# Minibinder design against fungal tRNA(adenine(34)) deaminase

The target was a fungal tRNA(adenine(34)) deaminase.

Target sequence: MDTGSPHLRWMEEAMTMAEEALAAGEVPVGCVFVREGSIIARARNRTNELRNATRHAELEAIDSILRDKELTSTISKYPLSNTMLYVTVEPCMMCASALRQMGIKEVYYGCGNDRFGGCGSVLGVNEMLDHPSHPPYRAIGGYLREEAILILRRFYITENTNAPVPKSKANRVLKTEILP

Starting binder: DEIDELEELLEELIEADEEDLEEAEDKFHEFAKKLLKKNKGDKEIQIKVQDILTEYFYYHIRN

The predicted pose of the binder on its target:
């Protein structure tokens, strides 16, 4: 028996992508999209690498899905119908909105995003906005929450020791015990 | 108006270079948050803001 529910297994895959982002000097956010029990895309944060603030992990993966004609050959109006997202950090408002436009079925995330979170922390873009053609969706956090927080802390510690000037990041995490 | 300002902030975010990305992202998200809280229950504004939040596809989609 693996570590529990299939959601934890998929979140571990997302964490692997977050580790890749950390190694690349990016904010360590990773994600996988799952459809019918298979990963159809995975991505990590590449904001600095691509010099494009809109290229968060989720949007990178969506772009990859949309470019793949076999993944987008469904007859559904919504390219992400019947698709689950697993992401290490709560989607920002922009990503949450794009997921909604694409018809995502459900979202699972690790830790909250206190600064930009669009699935409840700042705004509930996923459920609370009224839109005639962008269906709402449920987002559930807490899957590998502590691990997601720890990898973010590793990034900020690494940034302080390796970067010439520490960048101002939203809500820098104070050194405290990690609480669930 | 405020919708036009949000669109301008999105464009600034899209065009921001590495040094300005975090500030541009903060400005855009903070303005969107204030606009939606100020206009709770206004369906027309909510629809327009949702459309703006997803507009990046017109600038960055490769399909």
């Amino acid at each position: 028996m693996d570590t529990g529910s299939p959601h934890l297994r998929w979140m571990e895959e997302a964490m692997t992508m977050a580790e890749e982002a950390l190694a690349a000097g990016e904010v360590p956010v990773g994600c996988v999209f799952v459809r019918e029990g298979s990963i159809i895309a995975r991505a990590r944060n590449r904001t600095n690498e691509l010099r494009n603030a809109t290229r968060h992990a989720e949007l990178e993966a969506i772009d990859s899905i949309l470019r793949d004609k076999e993944l987008t050959s469904t007859i559904s109006k919504y390219p992400l119908s019947n698709t689950m997202l697993y992401v290490t950090v709560e989607p920002c408002m922009m990503c949450a909105s794009a997921l909604r436009q694409m018809g995502i079925k459900e979202v699972y995330y690790g830790c909250g995003n206190d600064r930009f979170g669009g699935c409840g922390s700042v705004l509930g873009v996923n459920e609370m906005l009224d839109h005639p053609s962008h269906p709402p969706y449920r987002a559930i956090g807490g899957y590998l929450r502590e691990e997601a927080i720890l990898i973010l802390r590793r990034f900020y510690i690494t940034e302080n020791t390796n970067a010439p000037v520490p960048k101002s990041k939203a809500n820098r995490v104070l050194k405290t015990e990690i609480l669930p | 108006d405020e919708i036009d300002e949000l669109e301008e902030l999105l464009e600034e975010l899209i065009e921001a270079d590495e040094e300005d990305l975090e500030e541009a992202e903060d400005k855009f998200h903070e303005f969107a948050k204030k606009l939606l809280k100020k206009n709770k229950g206004d369906k027309e504004i909510q629809i327009k803001v949702q459309d703006i939040l997803t507009e990046y596809f017109y600038y960055h989609i490769r399909n």

All structures and binding changes described here came from computational prediction rather than experiment.

## 1. E22→R

Binder E22, in helix 2, formed a salt bridge with target R115. With arginine there, predicted affinity was about the same, and the starting design remained the current lead. R22 put a positive charge near R115, yet this cost little, suggesting that the salt bridge was dispensable.

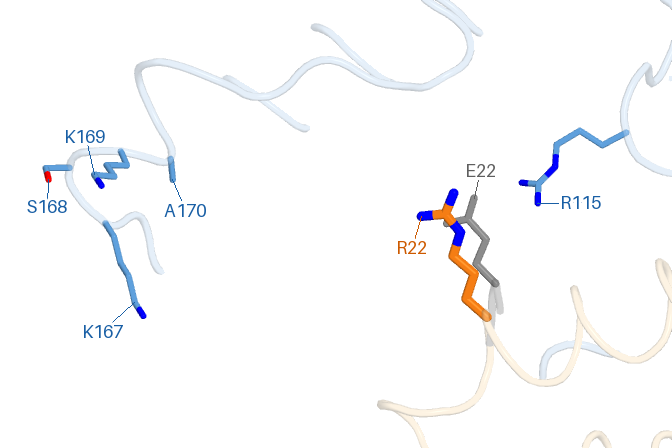
E22→R near target R115, with the old side chain in gray, the new one in orange and target residues in blue. Dashes in these pictures mark polar contacts in a single prediction; the description keeps to bonds found in a majority of the models.

## 2. E25→Y and H60→Q

Binder E25 (helix 2) hydrogen-bonded to target H56, while H60 (helix 3) only grazed target N52, T54, R55 and D63. Predicted affinity was much higher, and this variant became the current lead.

Y25 lay against target T54 and M94. Q60 hydrogen-bonded to target T54, made a backbone hydrogen bond with R55 and touched L59. Added nonpolar contact and better polar pairing may both have helped, but their contributions could not be separated.

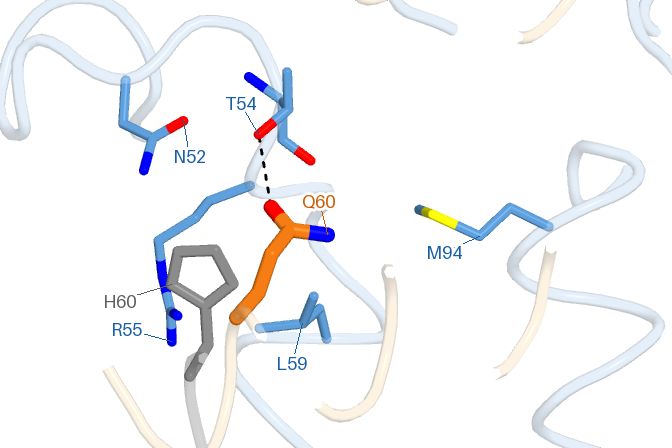
H60→Q with target N52, T54, R55 and L59.

## 3. Q50→M and F57→L

In helix 3, binder Q50 touched target L129 and H131 and made hydrogen bonds involving the backbone at S97 and D130. Binder F57 filled a hydrophobic patch of target L59, I62, M94, C95, A98 and M102. The pair lowered predicted affinity and was dropped.

M50 lost the D130 bond but reached R100 and M128, while L57 retained only L59, A98 and M102. Leucine probably underfilled the patch, though it was not tested alone.

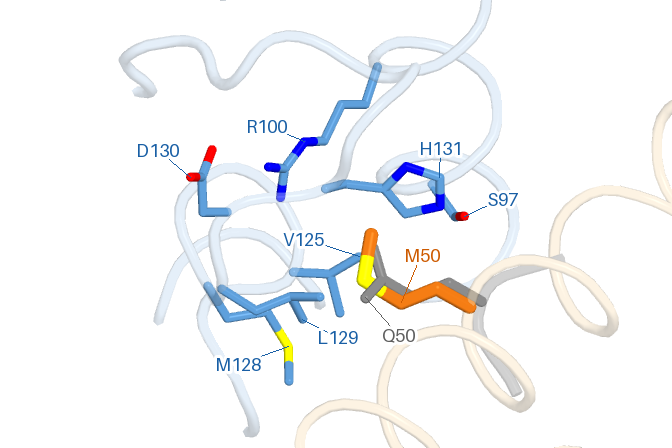
Q50→M with target S97, R100, M128, L129 and H131.

## 4. Q46→L and I47→Q

Binder Q46 rested against target L129, and its helix 3 neighbor I47 against H131 and P132. Predicted affinity came out lower, so the current lead stood. L46 moved to target M128 and Q47 to L129. Giving up isoleucine's nonpolar contact with H131 and P132 may have hurt, although either substitution could have been responsible.

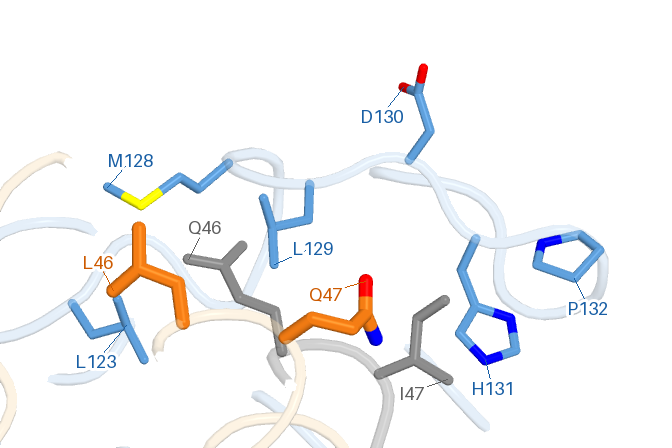
Q46→L and I47→Q beside target M128, L129, H131 and P132.

## 5. E19→D

Binder E19, in helix 2, had no persistent contact with the target. Shortening it left predicted affinity essentially unchanged, and the substitution was not kept. D19 also made no lasting contact, as might be expected of a charge-preserving change outside the interface.

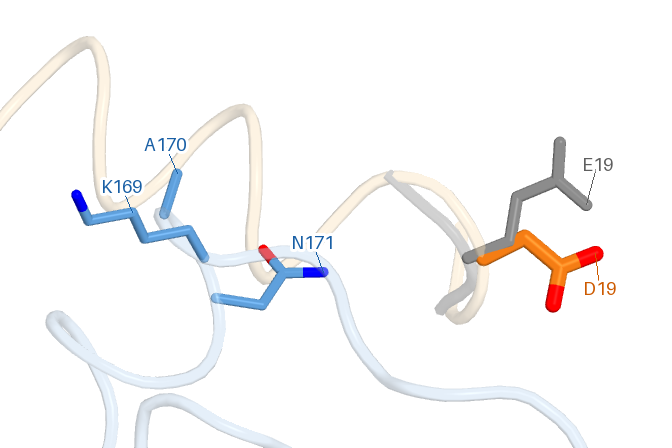
E19→D with target K169, A170 and N171.

## 6. E19→W

The same non-contacting glutamate was replaced with a bulky aromatic. This variant had lower predicted affinity and was set aside. W19 only brushed target R51, while binder Y25 lost target M94 and binder H29 lost C92 and its hydrogen bond to the M94 backbone. The ring may have shifted helix 2 without offering useful contact in return.

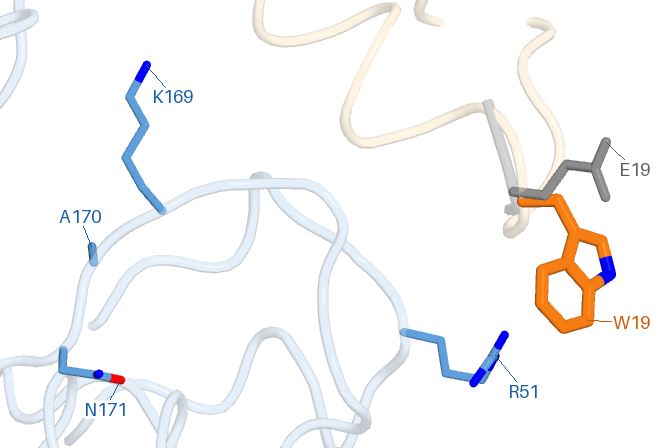
W at binder position 19 (E19→W) with target R51, K169, A170 and N171.

## 7. D51→L

Binder D51, in helix 3, hydrogen-bonded to target H131. Leucine gave much lower predicted affinity and was discarded. L51 found no stable partner, and binder Y25 and H29 lost contacts with target C92, M93 and M94. An exposed hydrophobic side chain and a disturbed fit may have mattered more than the missing bond.

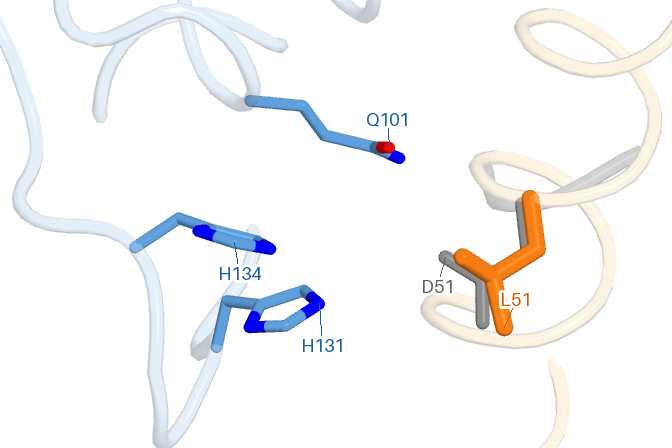
D51→L with target Q101, H131 and H134.

## 8. Y56→E

Binder Y56, in helix 3, lay against target T54 and M94 and hydrogen-bonded to that threonine. Predicted affinity was lower with glutamate, leaving the current lead in place. E56 kept only M94, and binder Y25 and H29 again lost contacts. Tyrosine likely suited this spot by combining a broad ring with a hydroxyl able to reach target T54.

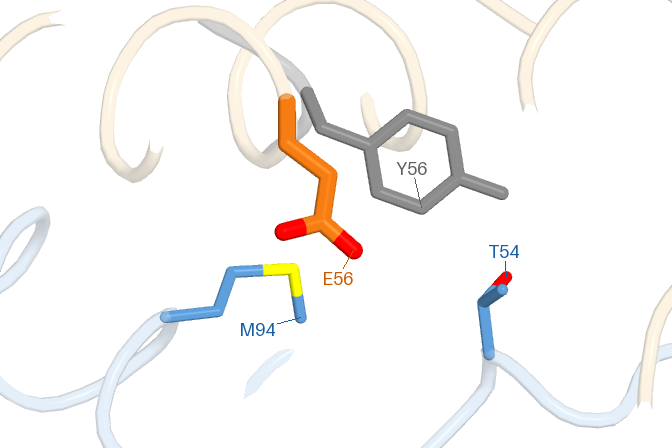
Y56→E with target T54 and M94.

## 9. E30→Y and Q60→N

Binder E30, in helix 2, formed a salt bridge with target R115 and touched F116. Binder Q60 engaged target T54, R55 and L59. The result was much lower predicted affinity, and neither substitution was retained.

Y30 lost the salt bridge and scarcely reached F116. The shorter N60 still hydrogen-bonded to target T54 and R55 but no longer nestled against T54 and L59. Either loss could have contributed.

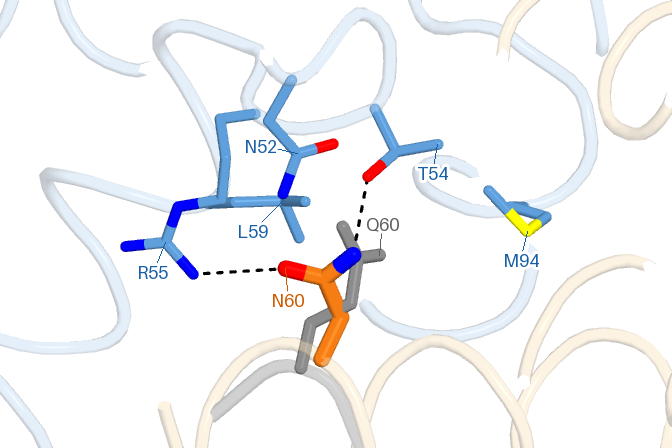
Q60→N with target T54, R55 and L59.

## 10. Q50→M and T54→V

Binder Q50 contacted target S97 and the L129–H131 loop segment. One helical turn away, binder T54 hydrogen-bonded to target S97 and touched A98 and Q101. Predicted affinity was higher, making this variant the current lead.

M50 settled against target S97 and M128, and V54 against S97, A98 and Q101. Hydrogen bonds were lost at both positions, as was the one from binder D51 to target H131, so this surface seemed to favor nonpolar contact. Neither substitution was isolated, but the result pointed to F57→L as the likelier liability in variant 3.

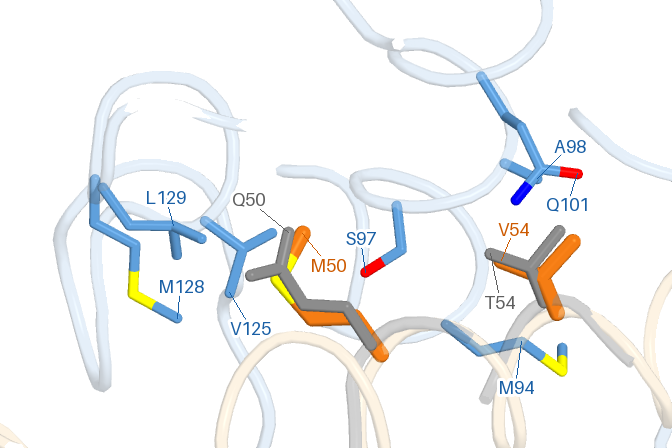
Q50→M and T54→V with target S97, A98, Q101 and M128.

## 11. I61→A

Binder I61, near the end of helix 3, touched target D63 and made a backbone hydrogen bond with R67. Alanine left predicted affinity much lower and was not adopted. A61 made only glancing contact with target R55 and D63. A methyl group was probably too small to seat this end of the helix.

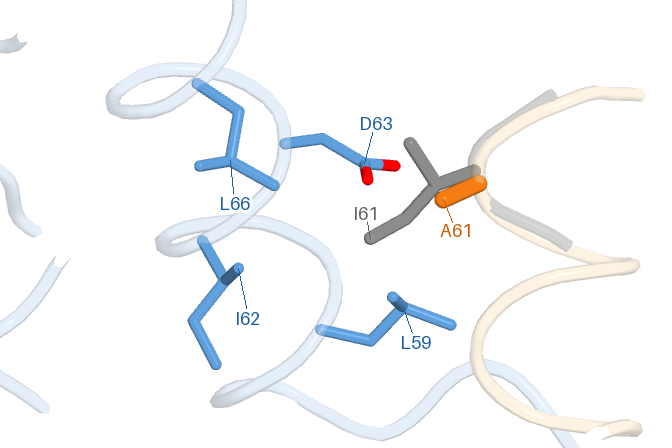
I61→A with target L59, I62, D63 and L66.

## 12. L21→F and F57→Q

Binder L21, in helix 2, leaned on target N52 and T54, while F57 occupied the hydrophobic patch around target A98. Predicted affinity was much lower, and the pair was dropped. The binder could not be placed reliably, so no new contacts could be read. A polar amide in that patch was a plausible cause, but crowding by F21 could not be excluded.

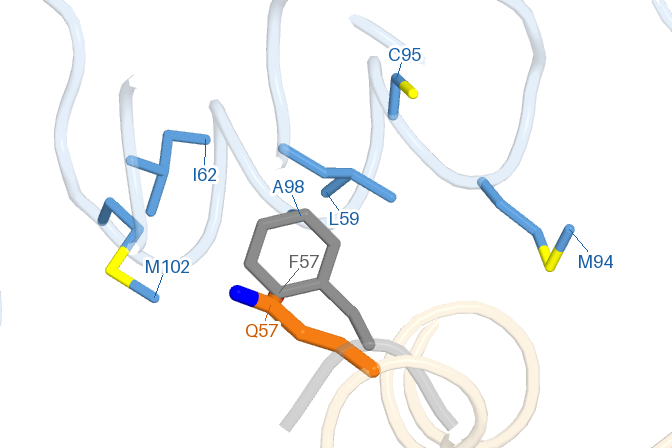
F57→Q with target L59, I62, M94, C95, A98 and M102.

## 13. H29→M

Binder H29, in helix 2, contacted target C92, M93 and F116. Methionine raised predicted affinity, and this variant took over as the current lead. M29 kept those partners and added target M94, which binder Y25 gave up. A flexible, nonpolar side chain probably matched this sulfur-rich, hydrophobic surface better than a polar ring.

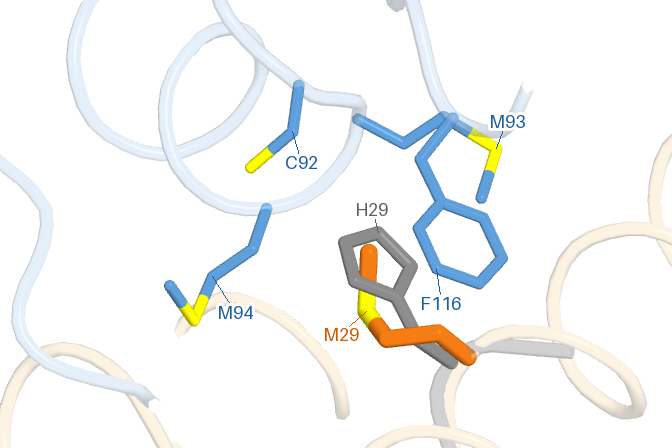
H29→M with target C92, M93, M94 and F116.

## 14. Q46→K and Y56→M

Binder Q46 now touched target M128 and L129, and Y56 still covered target T54 and M94. Together the substitutions gave much lower predicted affinity, so the current lead was kept.

K46 retained only L129. M56 touched both former partners but lost the hydrogen bond to target T54. This fit the preference for tyrosine seen in variant 8, although the lysine may have shared the blame.

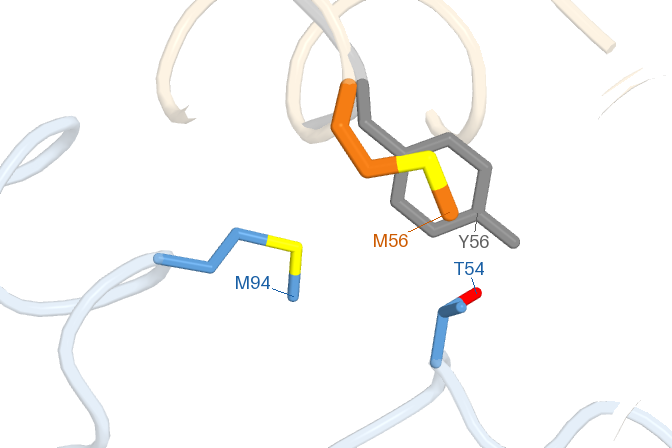
Y56→M with target T54 and M94.

## 15. L36→M and Y58→K

Binder L36 (helix 2) touched target L123, and Y58 (helix 3) touched target M102. Predicted affinity hardly moved, and the current lead stayed. M36 added target M128, K58 traded M102 for a hydrogen bond to Q101, and binder K37 lost L123. These positions may have been tolerant, or gains and losses may have canceled.

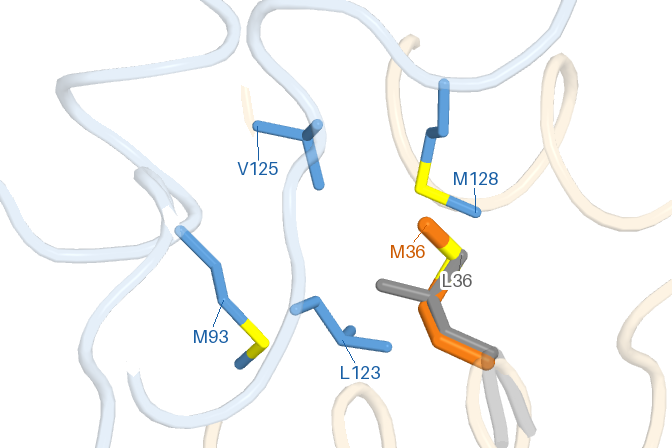
L36→M with target L123 and M128.

## The resulting design

Variant 13 was the best overall, carrying E25→Y, H29→M, Q50→M, T54→V and H60→Q. Its interface was modelled with confidence, and its predicted affinity was much higher than the starting design's.

Final binder: DEIDELEELLEELIEADEEDLEEAYDKFMEFAKKLLKKNKGDKEIQIKVMDILVEYFYYQIRN

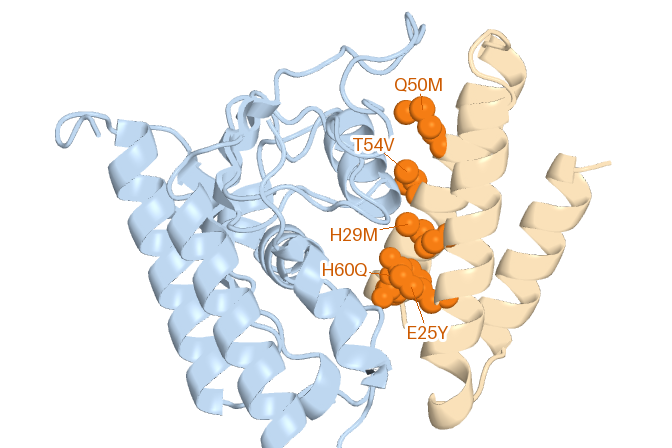
The final complex, with the target in pale blue, the binder in pale orange and side chains that differ from the start as orange spheres.

## What the target favors

The predictions favored a nonpolar core on binder helices 2 and 3: methionine at 29 against target C92–M94 and F116, a large aromatic at 57 in the patch around target A98, and M50 with V54 beside target S97. Around target T54, they favored side chains offering both surface contact and hydrogen bonding, namely binder Y25, Y56 and Q60. Binder I61 appeared to need its bulk, and E30 was best left paired with target R115. Support for positions 25, 30, 50, 54, 57 and 60 came only from paired substitutions.

The predictions argued against shrinking 57, 60 or 61, replacing Y56 with glutamate or methionine, changing Q46 and I47 to leucine and glutamine, and placing large hydrophobic residues at 19 or 51, where they found little to touch.